# Nanobody design against a DUF424 domain-containing protein

Target sequence: MFWCKIFSAKGQVVVAICDKNLLGKKIGKNPTIVIRKDFYGGELIDDNKALEMMKRSNICNLMGKNIVNIAIQKKFITKENIIFIDEIPHAQFIK

Starting nanobody, numbered sequentially along the chain: EVQVVESGGGLVQPGGSLRLSCAASGFTYSKYRYTWAWYRQAPGNQHERVAIIYWNGSTYYPDSVKGRFTISRDNAKNTGYLQMNSLKSEDTAVYYCARIVTPLFSPEFHTYWGQGTQVTVSS

The predicted pose of the binder on its target:
């Protein structure tokens, strides 16, 4: 299960997906960041819906081990596109 | 105003090489993520992205150009590059660079497109 929020901006579909357990958490040092509800906190969705949203997106922001692994498995990103914040993987892809 | 300008297109024989450059000028947002991408469009076709270099330096290429095209950048000069080797007739297109500016925690973004530069691969 993932938190997912969808935005339409300038004729593009922007999607933000994070692992369920990460919403609202503070991570990182210098700077500390918050996995914000106003960006990630939309609907709870399953794996199939998350895949559908990634396919529909023009810009996709991913936070967490589980969603990033799905994106690698489905070839939206490679491991080189990942950065880690407190061991939490983050990736972005742009189509 | 931010501007993006391509250069380096032209006519080349099959098997040849070209290096495209993309210069950005104007205001830059130092706290945002900057991504460079190259797209191409042949007559009657949709735009195809042929290279991207993400803000963290990672790159991606579709199979049609992988191994032949190399994207790179020089952040100090606000310049992106596309090295095109082993060119084929099907690479003939107008090539566009894009500078894509994404904030970390906002759906707002900006894409700055160049005007396009023609690449023609012909015997």

All structures and binding effects described here are computed predictions, not measurements.

## Mutant 1

Changing the binder's Y to W at position 54 and L to N at position 104 makes predicted affinity fall sharply. In CDR2, Y54 lies against target N81, F93 and I94 and hydrogen-bonds to the I94 backbone, while L104 in CDR3 only grazes the target. The mutant cannot be placed reliably, so the cause is unclear.

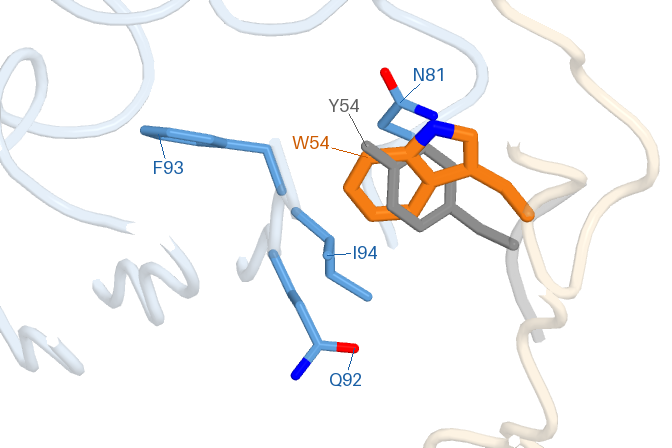
Y to W at position 54, with the old side chain gray, the new one orange and target N81, F93 and I94 blue. These views use one predicted model apiece and draw its polar contacts as dashes; some don't hold up in repeat predictions, and the text doesn't count them.

## Mutant 2

In CDR3, P to Y at position 107 and F to L at position 109 are expected to reduce affinity greatly. Binder P107 rests on target F7, V14 and F39, and F109 on target A9, Q12, V14 and I59. No dependable binding mode emerges, suggesting that this largely nonpolar patch is sensitive to side-chain shape.

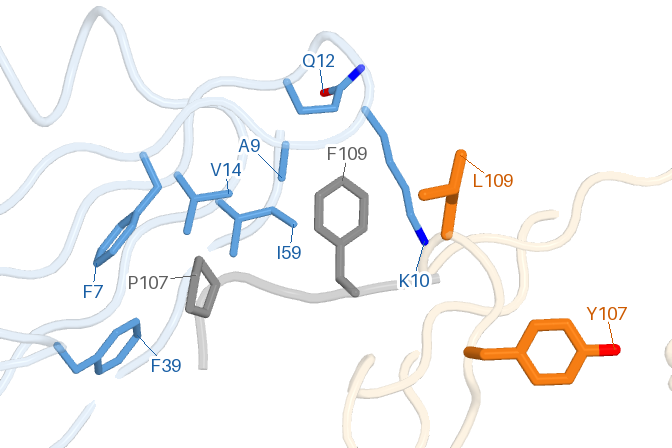
P to Y at position 107 and F to L at position 109, overlaid on the earlier pose near target F7, V14 and I59.

## Mutant 3

With R to Q at position 33 and T to L at position 35, both in CDR1, the design ranks far worse. The original R33 hydrogen-bonds to target N61 and H90, and T35 touches target I94. Glutamine has less reach and leucine adds bulk, but the modelled complex is too uncertain to show which matters.

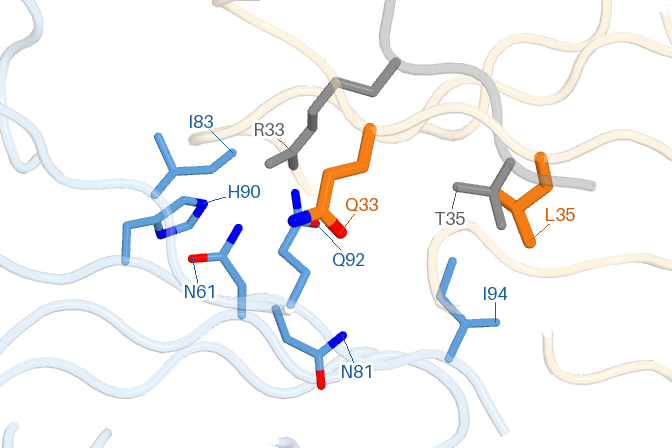
R to Q at position 33 and T to L at position 35, near target N61, H90 and I94.

## Mutant 4

R to Y at position 33 comes with S to A at position 58, and predicted affinity falls steeply. The pair removes the arginine that bonds to target N61 and H90 and trims a CDR2 serine lying against target E80 and N81. Without a trustworthy pose, the new contacts are unknown.

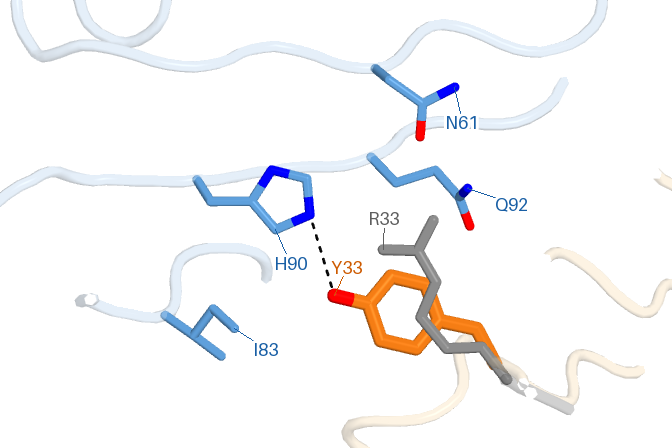
R to Y at position 33, near target N61 and H90.

## Mutant 5

In CDR3, P to K at position 103 and T to I at position 111 are expected to enhance affinity greatly. Neither original residue holds a stable contact, nor does K103, but I111 now rests against target Q12. Binder T102, F105 and F109 also pick up target I59, M63 and K10 respectively, while some other packing lapses.

Isoleucine offers more nonpolar surface, and removing proline may let the loop settle differently, so either could be responsible. This mutant replaces the starting design as the running best.

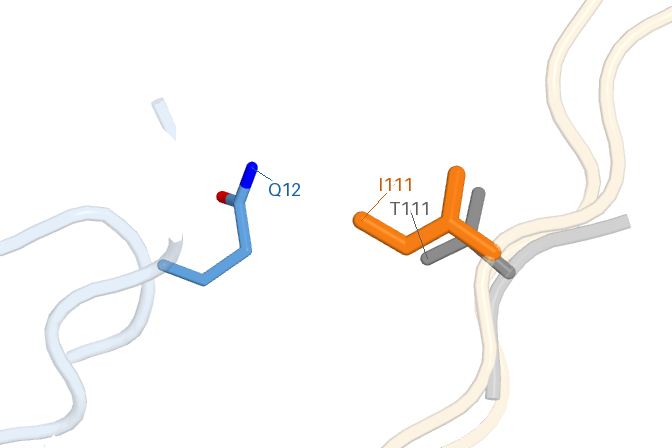
T to I at position 111, beside target Q12.

## Mutant 6

Combining R to H at position 33 with W to L at position 55 ranks worse than the running best. Binder R33 hydrogen-bonds to target H90, while W55 in CDR2 covers target I83 and bonds to target Q92. Neither replacement keeps a lasting contact, plausibly because both are shorter.

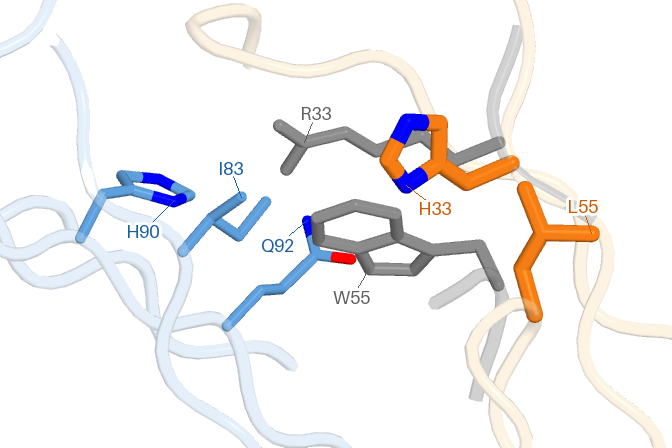
R to H at position 33 and W to L at position 55, near target I83, H90 and Q92.

## Mutant 7

After R to Y at position 33 and F to Y at position 109, predicted affinity falls markedly. Y33 loses the bond to target H90. Y109 keeps target Q12, V14 and I59 and bonds to the target A9 backbone, but gives up packing on A9 and all contact with K10. Accommodating its hydroxyl may displace the ring.

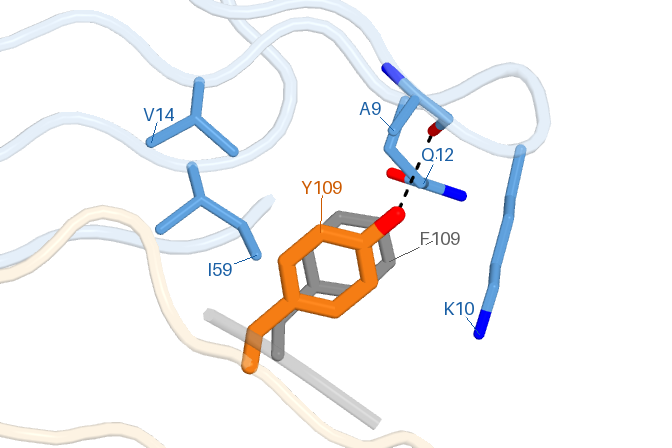
F to Y at position 109, among target A9, K10, Q12, V14 and I59.

## Mutant 8

The CDR3 pair I to W at position 100 and P to L at position 107 ranks far worse. W100 retains target I94 and adds Q12 and I59, while L107 retains target F7 and F39 and adds V14. Binder T102 loses target I59, hinting at crowding, but the contacts do not clearly explain so large a drop.

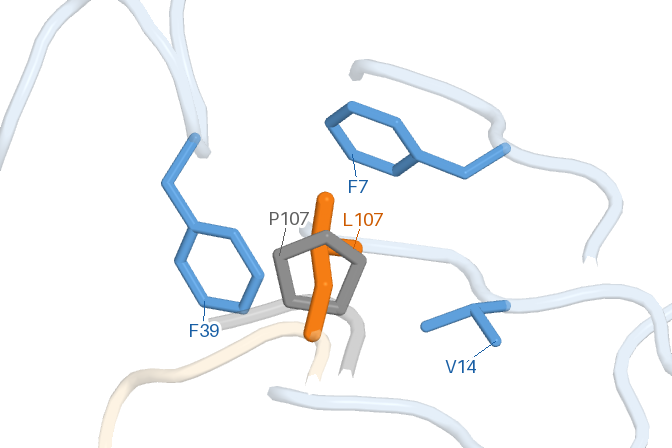
P to L at position 107, near target F7, V14 and F39.

## Mutant 9

Y to R at position 54 together with T to N at position 102 is expected to reduce affinity severely. In the running best, Y54 sits on target F93 and I94, and T102 in CDR3 touches target I59 and hydrogen-bonds to target Q92. More polar residues may suit these nonpolar neighbours poorly, though there is no reliable pose to check.

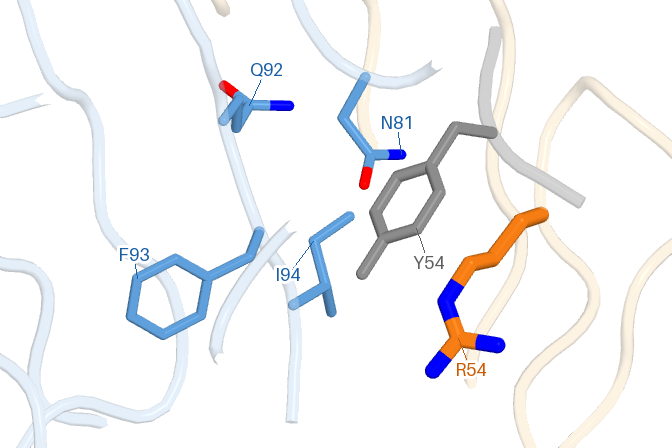
Y to R at position 54, near target N81, F93 and I94.

## Mutant 10

With R to S at position 33 and Y to W at position 54, predicted affinity falls a long way. The short S33 no longer reaches target H90. W54 lies against target N81, F93 and I94 but lacks tyrosine's bond to the I94 backbone. The two effects cannot be separated here.

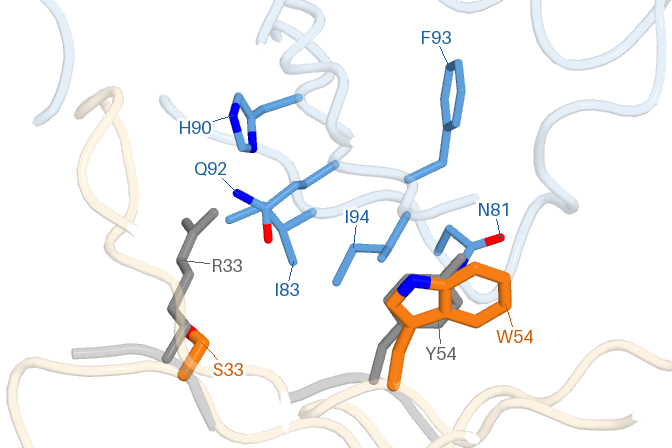
R to S at position 33 and Y to W at position 54, near target H90, F93 and I94.

## Mutant 11

In CDR2, W to T at position 55 and N to W at position 56 give a design that ranks worse. T55 lets go of target I83 and Q92, and W56 trades a bond to the target E80 backbone for packing on N81. Binder S58 also loses target E80 and N81. A tryptophan one position along appears to be a poor substitute for the original.

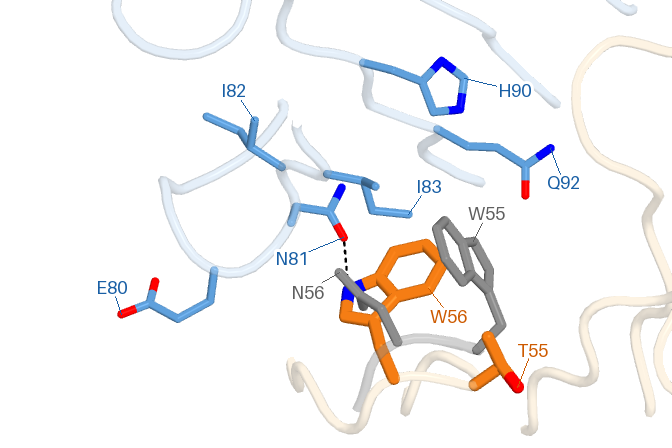
W to T at position 55 and N to W at position 56, near target E80, N81, I83 and Q92.

## Mutant 12

R to L at position 33 plus T to Q at position 102 is expected to reduce affinity substantially. L33 cannot make arginine's hydrogen bond to target H90. Q102 still bonds to target Q92 but no longer packs against it or target I59, which suggests that threonine's compact, branched shape matters.

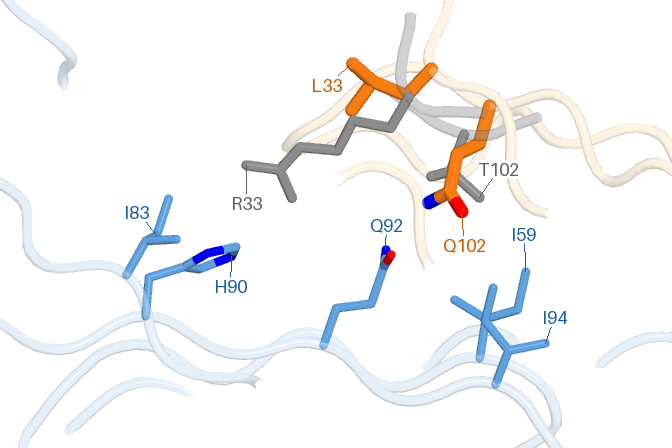
R to L at position 33 and T to Q at position 102, near target I59, H90 and Q92.

## Mutant 13

Mutating T to Y at position 102 and L to Y at position 104 makes predicted affinity fall sharply. Y102 leans on target H90 and Q92 but loses I59 and the Q92 hydrogen bond, while Y104 gives up leucine's contact with target H90. The binder shifts, perhaps to fit the rings, and its T35 and S58 lose their contacts.

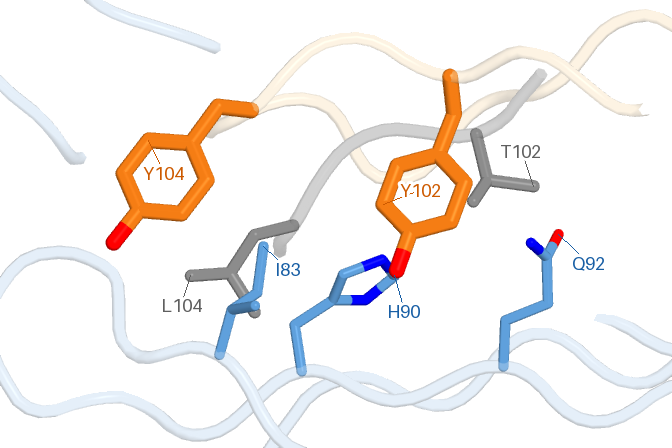
T to Y at position 102 and L to Y at position 104, near target H90 and Q92, with the old binder overlaid on the new pose.

## Mutant 14

Carrying L to F at position 104 and F to L at position 109, this mutant ranks far worse. Residue 104 moves from target H90 to I33. L109 keeps target Q12 and I59 but loses A9, K10 and V14, and binder T102 loses its packing too. Leucine is probably too small to span the patch.

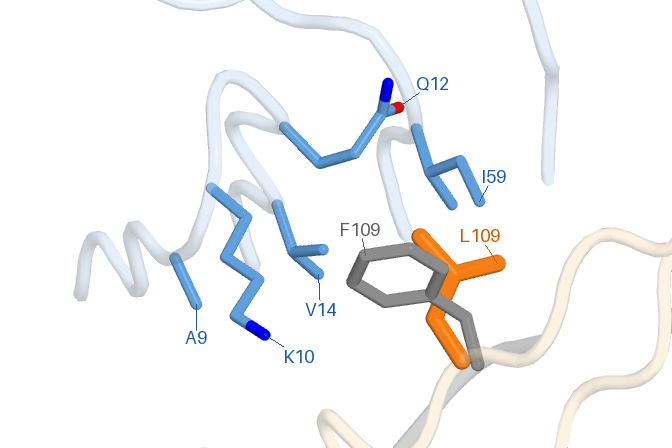
F to L at position 109, among target A9, K10, Q12, V14 and I59.

## Mutant 15

S to Q at position 58 and I to S at position 111 are expected to reduce affinity greatly. Q58 stays against target E80 but loses the hydrogen bond to N81, and S111 drops away from target Q12. This fits a useful role for I111, although extra bulk at position 58 may also cost something.

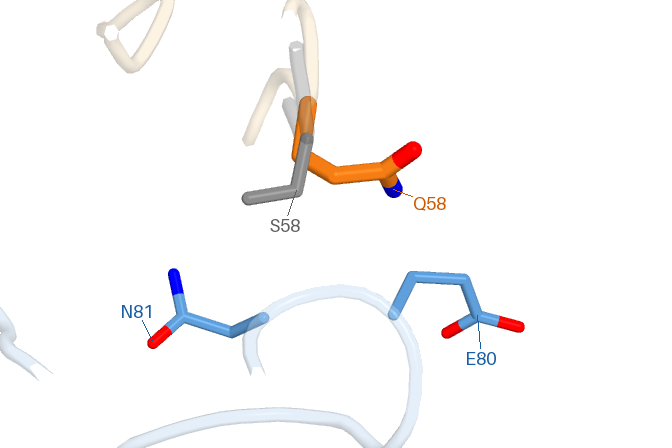
S to Q at position 58, beside target E80 and N81.

## Mutant 16

With N to T at position 56 and Y to Q at position 60, both in CDR2, predicted affinity rises. T56 only brushes the target, giving up asparagine's bond to the target E80 backbone. Where Y60 has no stable partner, the flexible amide of Q60 bonds to the target F76 backbone, a plausible source of the gain.

Elsewhere, binder F105 exchanges target Y40 for I85 and H90, binder L104 leaves H90, and binder H110 bonds to target K10. Both mutations join the running best.

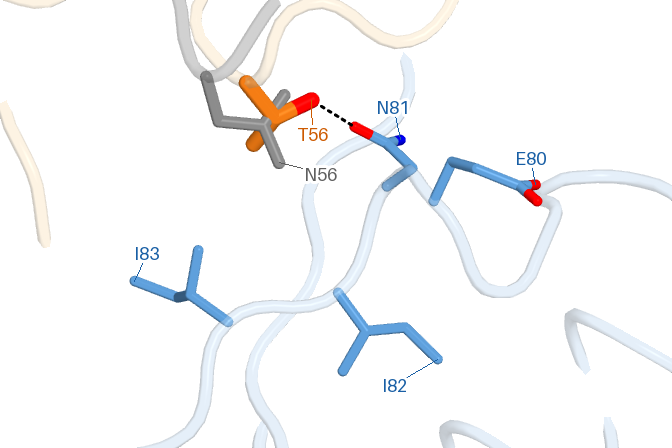
N to T at position 56, near target E80, N81 and I83.

## Mutant 17

Y to I at position 54 with Q to N at position 60 ranks worse. I54 still touches target I94 but loses N81, F93 and the backbone hydrogen bond. N60 loses the bond to target F76, probably because asparagine is one methylene shorter than glutamine.

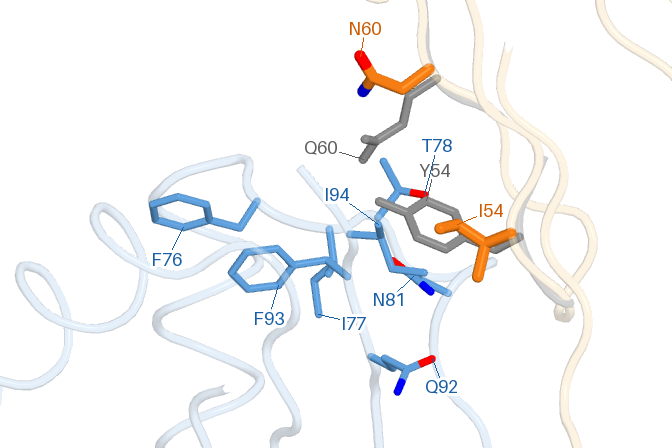
Y to I at position 54 and Q to N at position 60, near target F76, F93 and I94.

## Mutant 18

Pairing Y to M at position 54 with P to Y at position 107 is expected to reduce affinity. M54 lies along target Q92 and I94, without tyrosine's other contacts. Y107 keeps target F7 but loses F39, so compact proline may fit these aromatic rings better.

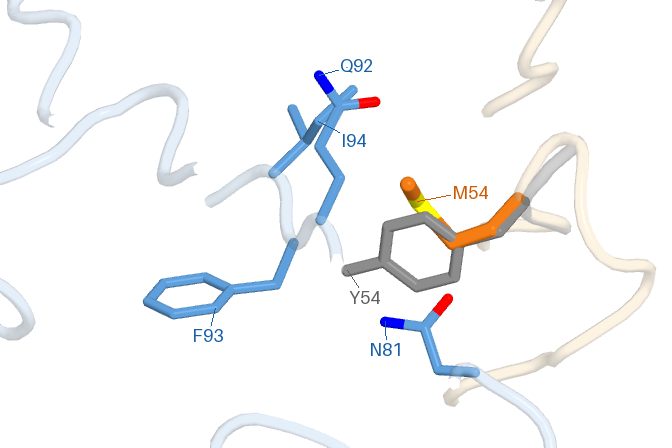
Y to M at position 54, near target Q92, F93 and I94.

## Mutant 19

Y to I at position 54 with S to A at position 58 ranks better. I54 again keeps only its packing on target I94, A58 preserves serine's contacts with target E80 and N81, and binder framework residue R49 gains target K95. Both mutations are carried forward.

Mutant 17 shares I54 and the K95 contact, so the difference between the two points to keeping Q60, introducing A58, or both. The contacts alone do not explain the gain over the running best.

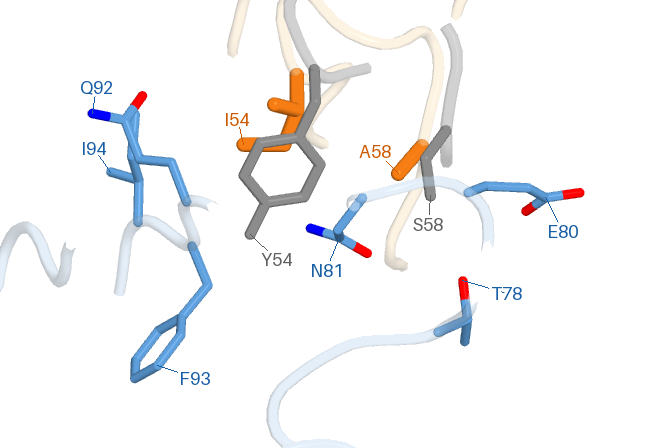
Y to I at position 54 and S to A at position 58, near target E80, N81 and I94.

## The resulting design

Mutant 19 is the overall best and ranks far better than the start, with a confidently modelled interface. It carries K103 and I111 from mutant 5, T56 and Q60 from mutant 16, and its own I54 and A58.

Final sequence: EVQVVESGGGLVQPGGSLRLSCAASGFTYSKYRYTWAWYRQAPGNQHERVAIIIWTGATQYPDSVKGRFTISRDNAKNTGYLQMNSLKSEDTAVYYCARIVTKLFSPEFHIYWGQGTQVTVSS

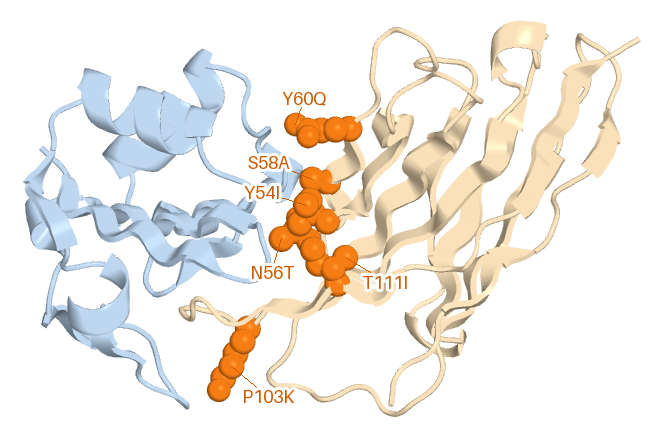
The final complex, with the target pale blue, the binder pale orange and side chains that differ from the start as orange spheres.

## What this target wants from a binder

Because the mutations come in pairs, preferences at single positions are inferences. In CDR3, the predictions favor closely fitted, mostly nonpolar side chains. Binder F109 spans target A9, K10, Q12, V14 and I59, compact P107 meets target F7 and F39, and F105 covers target I33, M63, I85 and H90. I111 adds packing on target Q12, and the small, branched T102 both packs and hydrogen-bonds at target Q92.

Around target I94, the predictions favor modest side chains at binder T35, I52, I54 and I100, and position 54 need not be aromatic. They also favor tryptophan at 55, against target I83 and Q92, and a small residue at 58. Polar binder residues R49, T56 and Q60 bond in the final model to the target backbone at I94, E80 and F76 respectively.

The predictions disfavor enlarging binder positions 100, 102 or 107, shortening 55, 60 or 111, and replacing L104 or F109. Every mutant that replaces binder R33 also ranks worse, so keeping it is the cautious choice, even though it shows no steady contact in the final model.